# Side-chain swaps in a minibinder against a plant tRNA methyltransferase

The surface covered by the binder was a largely helical patch of tRNA (guanine(46)-N(7))-methyltransferase from the PACMAD clade of grasses. It brought together an N-terminal segment, a central region bearing tryptophans, and a C-terminal loop and helix, with arginines and glutamates lying among nonpolar side chains.

Target sequence: MFYQSHPSSIMQRGQHLRIRQHVNPLSSSFSEPTEPPEWKEVFEDPMLPLMVDIGCGSGRFLIWHAKNSGERRNYLGLEIRQKLVDRTQFWVNELGLRNVYFMFANATVSFERIVSTYPGPLSLVSILCPDPHFKKRHHKRRVLQPSLADSIIKNLSLGGQVLIQSDVLEVAADMRERFDACSDVLEHIDCVDKDLQCDKEGWLLDNPMEIRTEREIHAELEGAIIYRRMYQKTRDVYY

Starting 76-residue minibinder: MKTEKELIEILLEELSEYIKKFKKKKKSSKFTVKDIFNEDDSLKDAITDFSTFAMIFYGIDLDPNKILKALEEEIK

Co-folded model of the target and the binder:
Amino acid sequence: MFYQSHPSSIMQRGQHLRIRQHVNPLSSSFSEPTEPPEWKEVFEDPMLPLMVDIGCGSGRFLIWHAKNSGERRNYLGLEIRQKLVDRTQFWVNELGLRNVYFMFANATVSFERIVSTYPGPLSLVSILCPDPHFKKRHHKRRVLQPSLADSIIKNLSLGGQVLIQSDVLEVAADMRERFDACSDVLEHIDCVDKDLQCDKEGWLLDNPMEIRTEREIHAELEGAIIYRRMYQKTRDVYY
Amino acid sequence: MKTEKELIEILLEELSEYIKKFKKKKKSSKFTVKDIFNEDDSLKDAITDFSTFAMIFYGIDLDPNKILKALEEEIK
């Protein structure tokens, strides 16, 4: 269906849904965690390993994997901008995909409540190019707070992985600092998988996920560097 | 069925009026695509939106470097 549509029709279909919504993640509308879905209603097989993309944006990253990955996996996108979620879930429905789902949620508040009810293993969590909130007084608006990092590590299955990424070094370094501090349970991926090589500063040389996010497209057009770091949970918290 | 080259050509057609407006605003013969990107996110956003739609509907992840090269030729 969509592959046969006239290109201008496709662009027109998406234009009125252009999403430049600014959201305050500390607003009172996010004071309560978002309730998890009925997993058997959103996924064809809710027992499959789950990947969660925090701040999934347009969802192009997860939709591509849902369509093209050789792995049997479910994909969950968490996005704080309702209009992005609405458009992306419309695309999922149009494509007939039963292994990817997008939720309107503030991950800092809602990740634990949502993920702890998932019946399969949590195998991968990604945080890709989150809003930088450069001013120190705005740092508490950043998505990766200590509570979220702790929840990710707690819920991640043994052998599960975390991927962080940003084209803004300060943001990438902030996220890296939080996960590097968890060396009792997380190992840097180049200690586990020799095919995933890092530069001398410890940033991944290549994109381990094959597909670009929208923010990556922006960064490549500008000639900016993308900083990536990946971890594997090799020890349980209580072992 | 579309190829990456055909999709980039369609993108440049969609952007033609935007590029004309930007050239007019600058009037400098020395400006580059990088200068445009540094001053205004609108062109990058349009490229990104089109790239996302191309991936979702045609299954093609357009190479930003090929887009950049084509834009540089268009502005020449």

The binder engaged this patch mainly through its third helix, the following loop and the start of its fourth helix. Each variant was made from the best design so far, the current lead, and compared with it. All structures and binding effects were computed, and experiments might show otherwise.

## 1. Threonine in place of Asp49

Computed binding went down with threonine in place of Asp49, in the third helix. The aspartate had formed a salt bridge with target Arg18, whereas threonine lay against target Ile10, Arg13, Gly14 and Leu17. The lost charge need not have been the cause, since a β-branched side chain may simply have suited this helical site poorly.

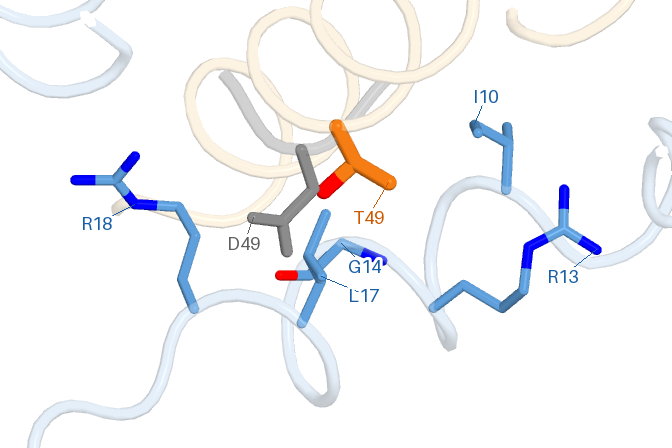
Threonine (orange) in place of Asp49 (gray), with target Ile10, Arg13, Gly14, Leu17 and Arg18 in blue. The close-ups each come from a single predicted structure, whose polar contacts are dashed; the text follows the consensus of the predictions, so the two can differ.

## 2. Tyrosine in place of Ser51

Tyrosine in place of Ser51, also in the third helix, was predicted to be strongly deleterious. Serine had only grazed target Arg60 and Ile217. The ring rested on Ile217, but hydrogen bonds from binder Asp45 to target His218 and from binder Thr52 to target Arg60 disappeared, suggesting that its bulk disturbed the seating of the helix.

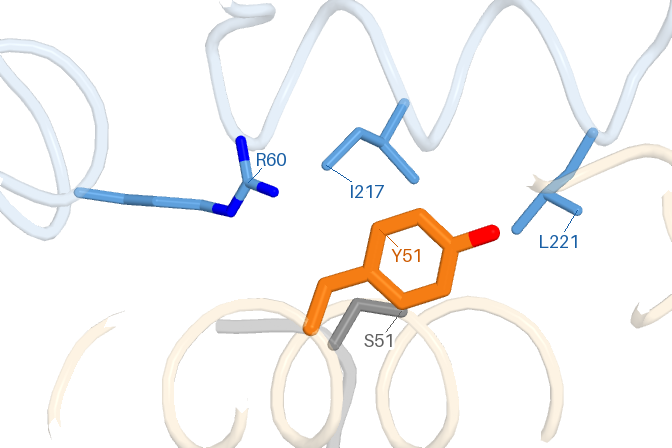
Tyrosine in place of Ser51, with target Arg60, Ile217 and Leu221.

## 3. Histidine in place of Tyr58

Histidine in place of Tyr58, at the end of the third helix, was predicted to be neutral. Tyrosine had made marginal contact with target Pro7, and histidine found no lasting partner, as might be expected of a peripheral position. The swap was not kept.

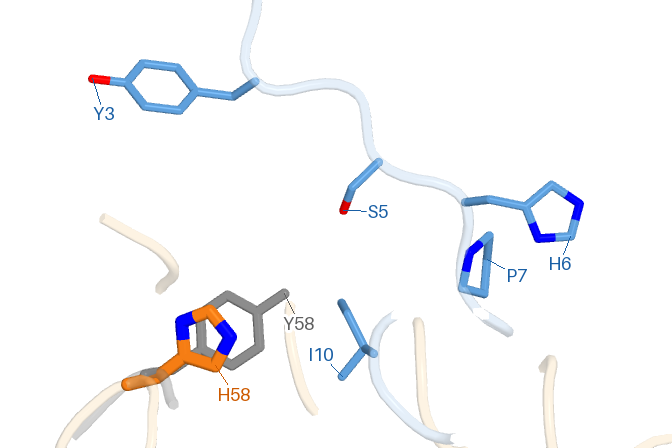
Histidine in place of Tyr58, with target Tyr3, His6, Pro7 and Ile10.

## 4. Alanine in place of Pro64

The predicted effect of alanine in place of Pro64 was negative. At the start of the fourth helix, proline had nestled against target Arg212, Ile217, Glu220 and Leu221, a surface that alanine scarcely reached. Binder Asp63 also lost its salt bridge to Arg212, so the ring probably both filled space and positioned its neighbor.

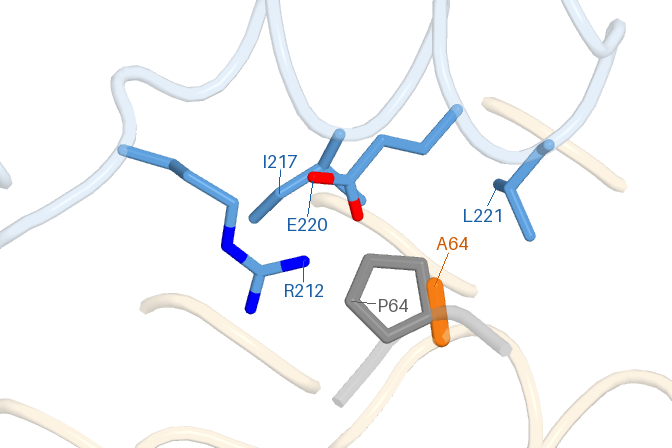
Alanine in place of Pro64, with target Arg212, Ile217, Glu220 and Leu221.

## 5. Valine in place of Thr48

With valine in place of Thr48, in the third helix, computed binding went up. Valine retained the contacts with target Glu214 and Ile217 and added His218, although binder Asp45 lost its hydrogen bond to that histidine. Exchanging a hydroxyl for a methyl preserves shape and probably made the side chain easier to bury. This variant became the current lead.

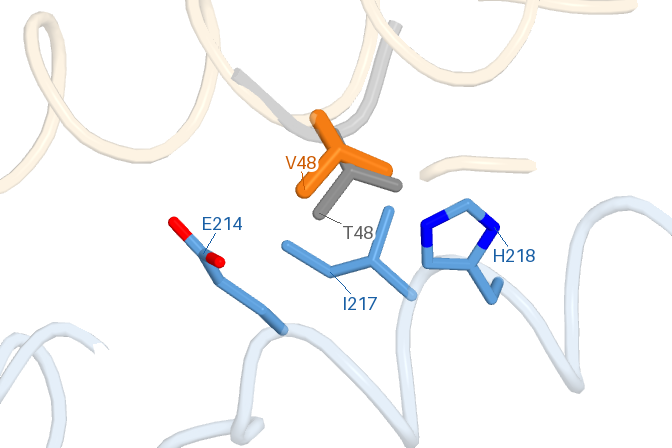
Valine in place of Thr48, with target Glu214, Ile217 and His218.

## 6. Glycine in place of Val48

Glycine in place of Val48 was predicted to be severely damaging. Close packing against target Glu214, Ile217 and His218 dwindled to faint contact with Glu214 and His218, and binder Phe53 parted from target Trp91. Removing the side chain likely left a gap and made the helix more flexible.

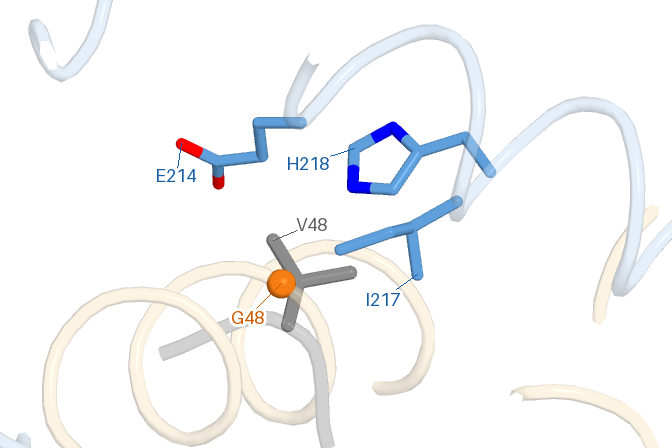
Glycine in place of Val48, with target Glu214, Ile217 and His218.

## 7. Phenylalanine in place of Asp63

Computed binding went down sharply with phenylalanine in place of Asp63, in the loop after the third helix. The ring leaned on target Arg212 but could not reproduce the aspartate's salt bridge, and binder Asp61 lost its hydrogen bond to that arginine's backbone. The charge pair apparently outweighed any repulsion between Asp63 and nearby target Glu220.

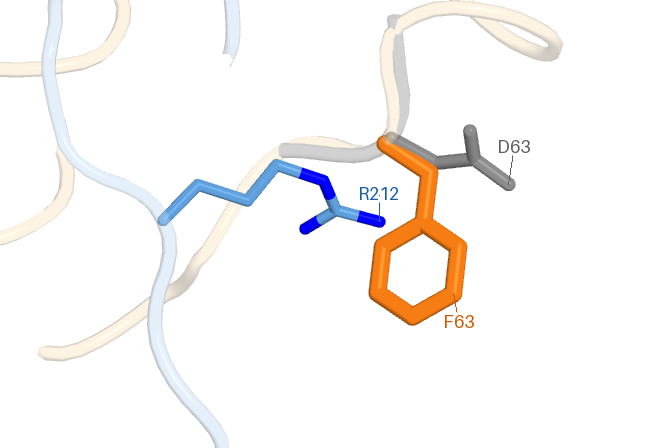
Phenylalanine in place of Asp63, with target Arg212.

## 8. Tyrosine in place of Asp61

Tyrosine in place of Asp61, in the same loop, had a large negative predicted effect. Aspartate had formed salt bridges with target Arg60 and Arg212, touched Ile211 and hydrogen-bonded to the Arg212 backbone. The variant could not be placed reliably on the target, leaving its contacts unknown. A bulky, uncharged ring was presumably a poor substitute for a carboxylate between arginines.

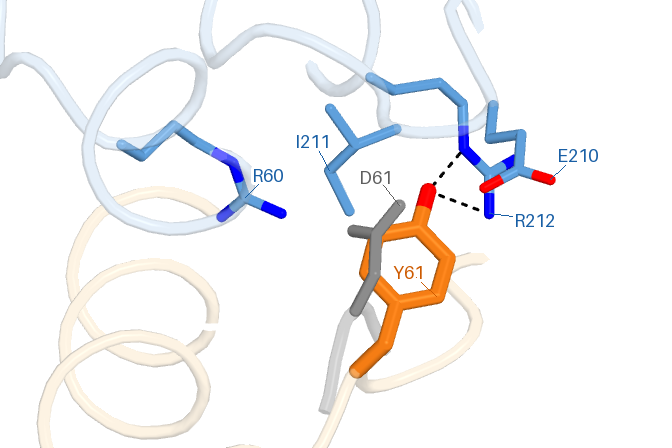
Tyrosine in place of Asp61, with target Arg60, Glu210, Ile211 and Arg212.

## 9. Glutamine, asparagine and isoleucine in place of Val48, Asp49 and Phe53

Glutamine in place of Val48, asparagine in place of Asp49 and isoleucine in place of Phe53 were together predicted to be highly deleterious. Along the third helix, position 48 lost target Ile217, position 49 traded its salt bridge with target Arg18 for a hydrogen bond to Arg87, and position 53 lost target Ile10 while keeping Trp91. A polar group at position 48 was a plausible liability, but no swap was isolated.

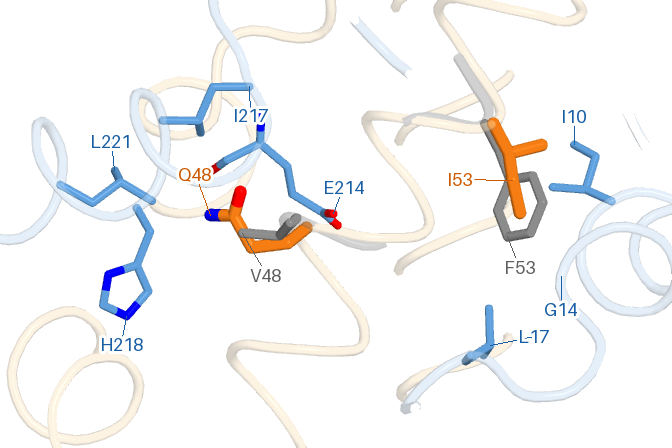
Isoleucine in place of Phe53 and glutamine in place of Val48, with target Ile10, Gly14, Glu214, Ile217 and His218.

## 10. Glutamine in place of Asp49

Computed binding was essentially unchanged by glutamine in place of Asp49. Glutamine rested on target Gly14, giving up both the salt bridge to target Arg18 and the like-charge approach to target Glu214. These changes may have offset each other, and the charge appeared dispensable. The current lead retained aspartate.

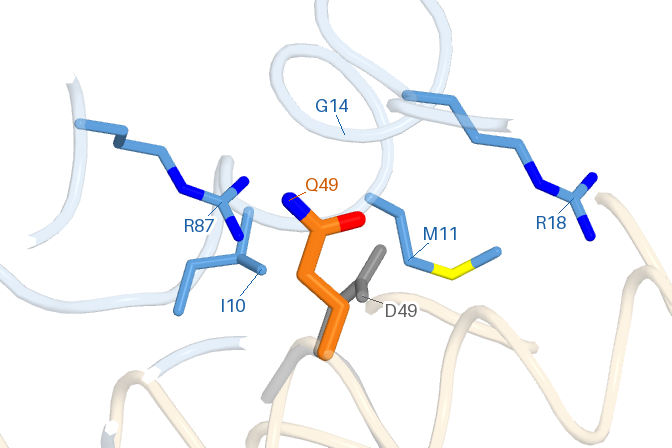
Glutamine in place of Asp49, with target Ile10, Met11, Gly14, Arg18 and Arg87.

## 11. Glutamine in place of Glu14

In the binder's first helix, glutamine in place of Glu14 was predicted to be tolerated, with no clear gain. A hydrogen bond to the backbone of target Ser8 gave way to contact with target Met11, seemingly an even exchange. The swap was not carried forward.

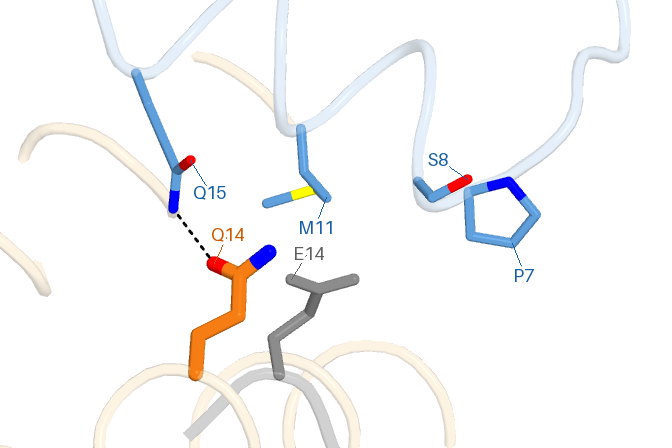
Glutamine in place of Glu14, with target Pro7, Ser8, Met11 and Gln15.

## 12. Valine in place of Leu68

Valine in place of Leu68, in the fourth helix, was predicted to be damaging. Both side chains touched target Leu221, so the contacts did not explain the difference. Valine's shorter reach or lower helix propensity may have contributed.

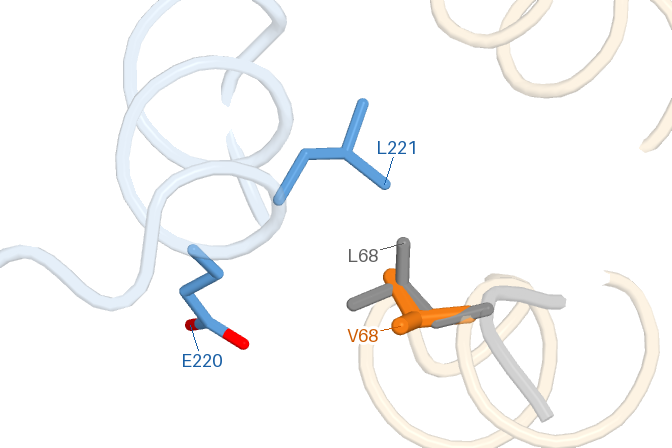
Valine in place of Leu68, with target Glu220 and Leu221.

## 13. Histidine in place of Phe53

Histidine in place of Phe53, in the third helix, was predicted to be beneficial. It stayed against target Trp91 but lacked phenylalanine's contacts with target Ile10 and Gly14, so no added contact accounted for the gain. A smaller, more polar ring may have fitted this site better. The variant became the current lead, carrying Val48 and His53.

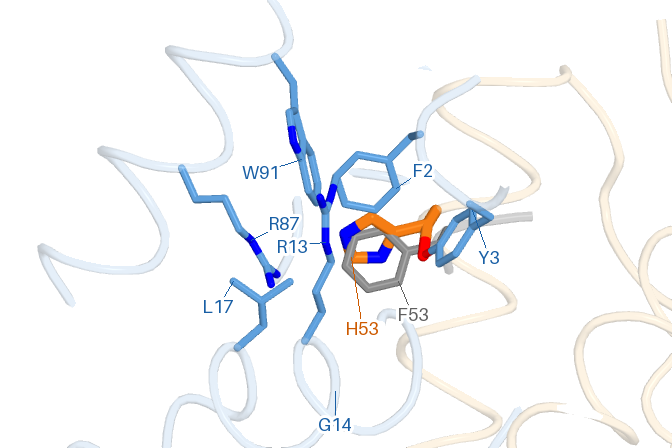
Histidine in place of Phe53, with target Tyr3, Arg13, Gly14, Arg87 and Trp91.

## 14. Glutamate in place of Phe50

The predicted effect of glutamate in place of Phe50 was negligible. Glutamate kept the contact with target Ile10 and also reached Met11, perhaps through its methylene groups. This third-helix position did not seem to require an aromatic ring, although the current lead kept phenylalanine.

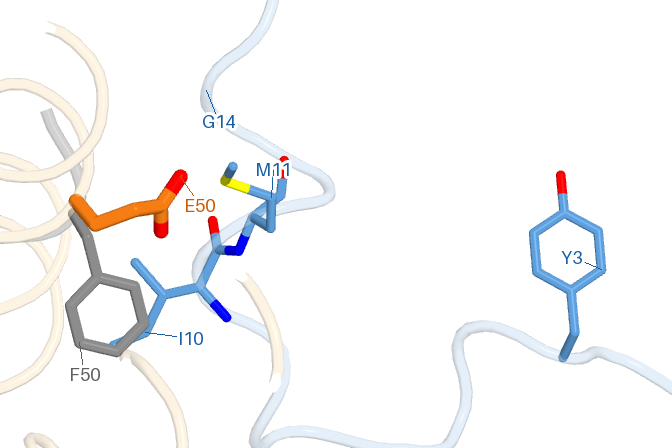
Glutamate in place of Phe50, with target Tyr3, Ile10, Met11 and Gly14.

## 15. Valine, tyrosine and asparagine in place of Ile10, Phe50 and Asp61

With valine in place of binder Ile10, tyrosine in place of Phe50 and asparagine in place of Asp61, computed binding went down. Valine, in the first helix, only brushed target His6, while tyrosine kept target Ile10 and added Pro7. Asparagine hydrogen-bonded to target Arg60, but the salt bridges from this position to Arg60 and Arg212 were gone, and binder His53 left target Trp91. The missing charge was a likely cause, though it was not tested separately.

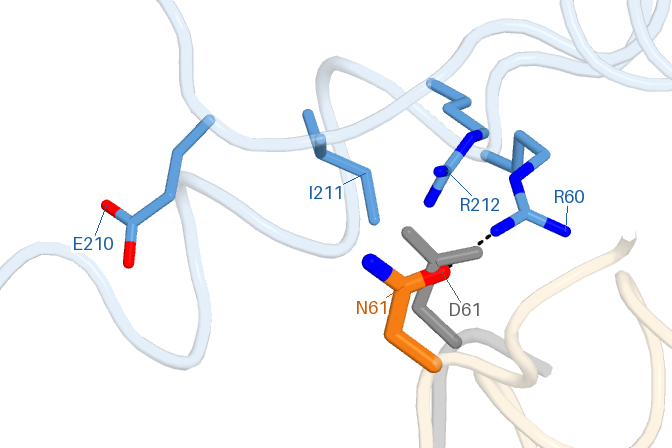
Asparagine in place of Asp61, with target Arg60, Glu210, Ile211 and Arg212.

## 16. Lysine, tryptophan and lysine in place of Asn38, Thr52 and Phe57

Lysine in place of Asn38, tryptophan in place of Thr52 and lysine in place of Phe57 were jointly predicted to be advantageous. Position 38, in the second helix, had no persistent target contact before or after, and position 57, in the third, touched target Phe2 in both forms. Tryptophan gave up threonine's hydrogen bonds to target Arg60 and Glu214 and spread across target Ser58, Arg60, Ile63 and Trp91.

The binder also shifted, bringing its Asp45, Ala46 and Ile56 against target Gly14, Ile10 and Leu95, respectively. Asp45 lost its salt bridge to target Arg20, and Ile56 left target Ile63. Burial of the broad indole ring may have helped, but the gain could be assigned only to the combination. All three swaps were kept.

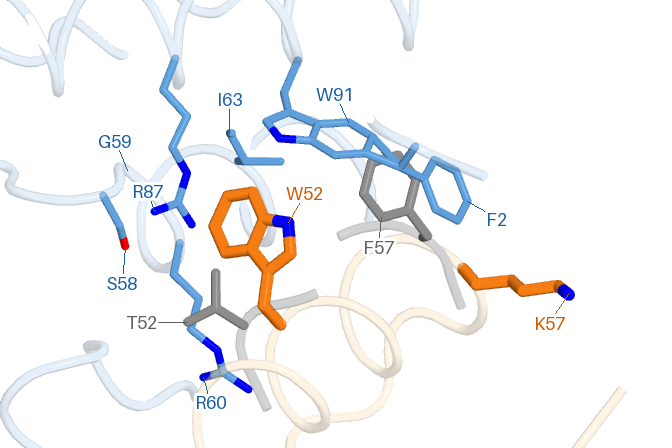
Tryptophan in place of Thr52 and lysine in place of Phe57, with target Phe2, Ser58, Arg60, Ile63 and Trp91.

## The resulting design

Variant 16 was the best overall, differing from the start by Lys38, Val48, Trp52, His53 and Lys57. Its computed binding was far better than that of the starting design, and its interface was modelled with confidence.

Final sequence: MKTEKELIEILLEELSEYIKKFKKKKKSSKFTVKDIFKEDDSLKDAIVDFSWHAMIKYGIDLDPNKILKALEEEIK

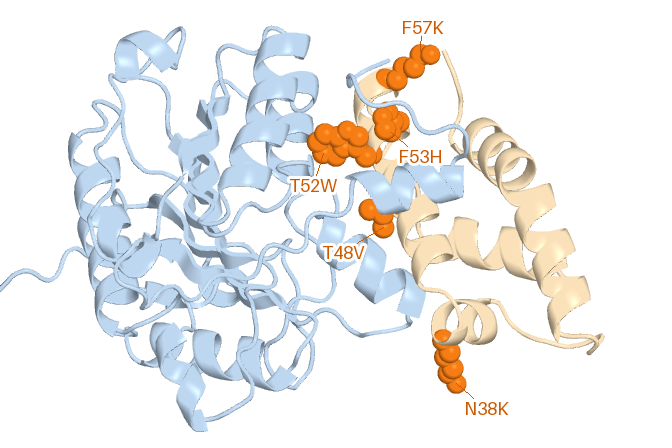
The final complex, with the target pale blue, the binder pale orange and side chains that differ from the start as orange spheres.

## What the predictions favored

The predictions favored an acidic binder loop, with Asp61 pairing with target Arg60 and Arg212, and Asp63 with Arg212. Against the target helix spanning Glu214 to Leu221, they favored nonpolar binder side chains: valine at 48, proline at 64 and leucine at 68. Beside target Trp91, histidine was preferred to phenylalanine at binder position 53, while tryptophan at 52 was supported only together with Lys38 and Lys57.

Binder positions 14, 49, 50 and 58 each accepted a polar substitute with little predicted change. The swaps to avoid were aromatic rings in place of the loop aspartates or the small Ser51, threonine at 49, and trimmed side chains at 48, 64 or 68.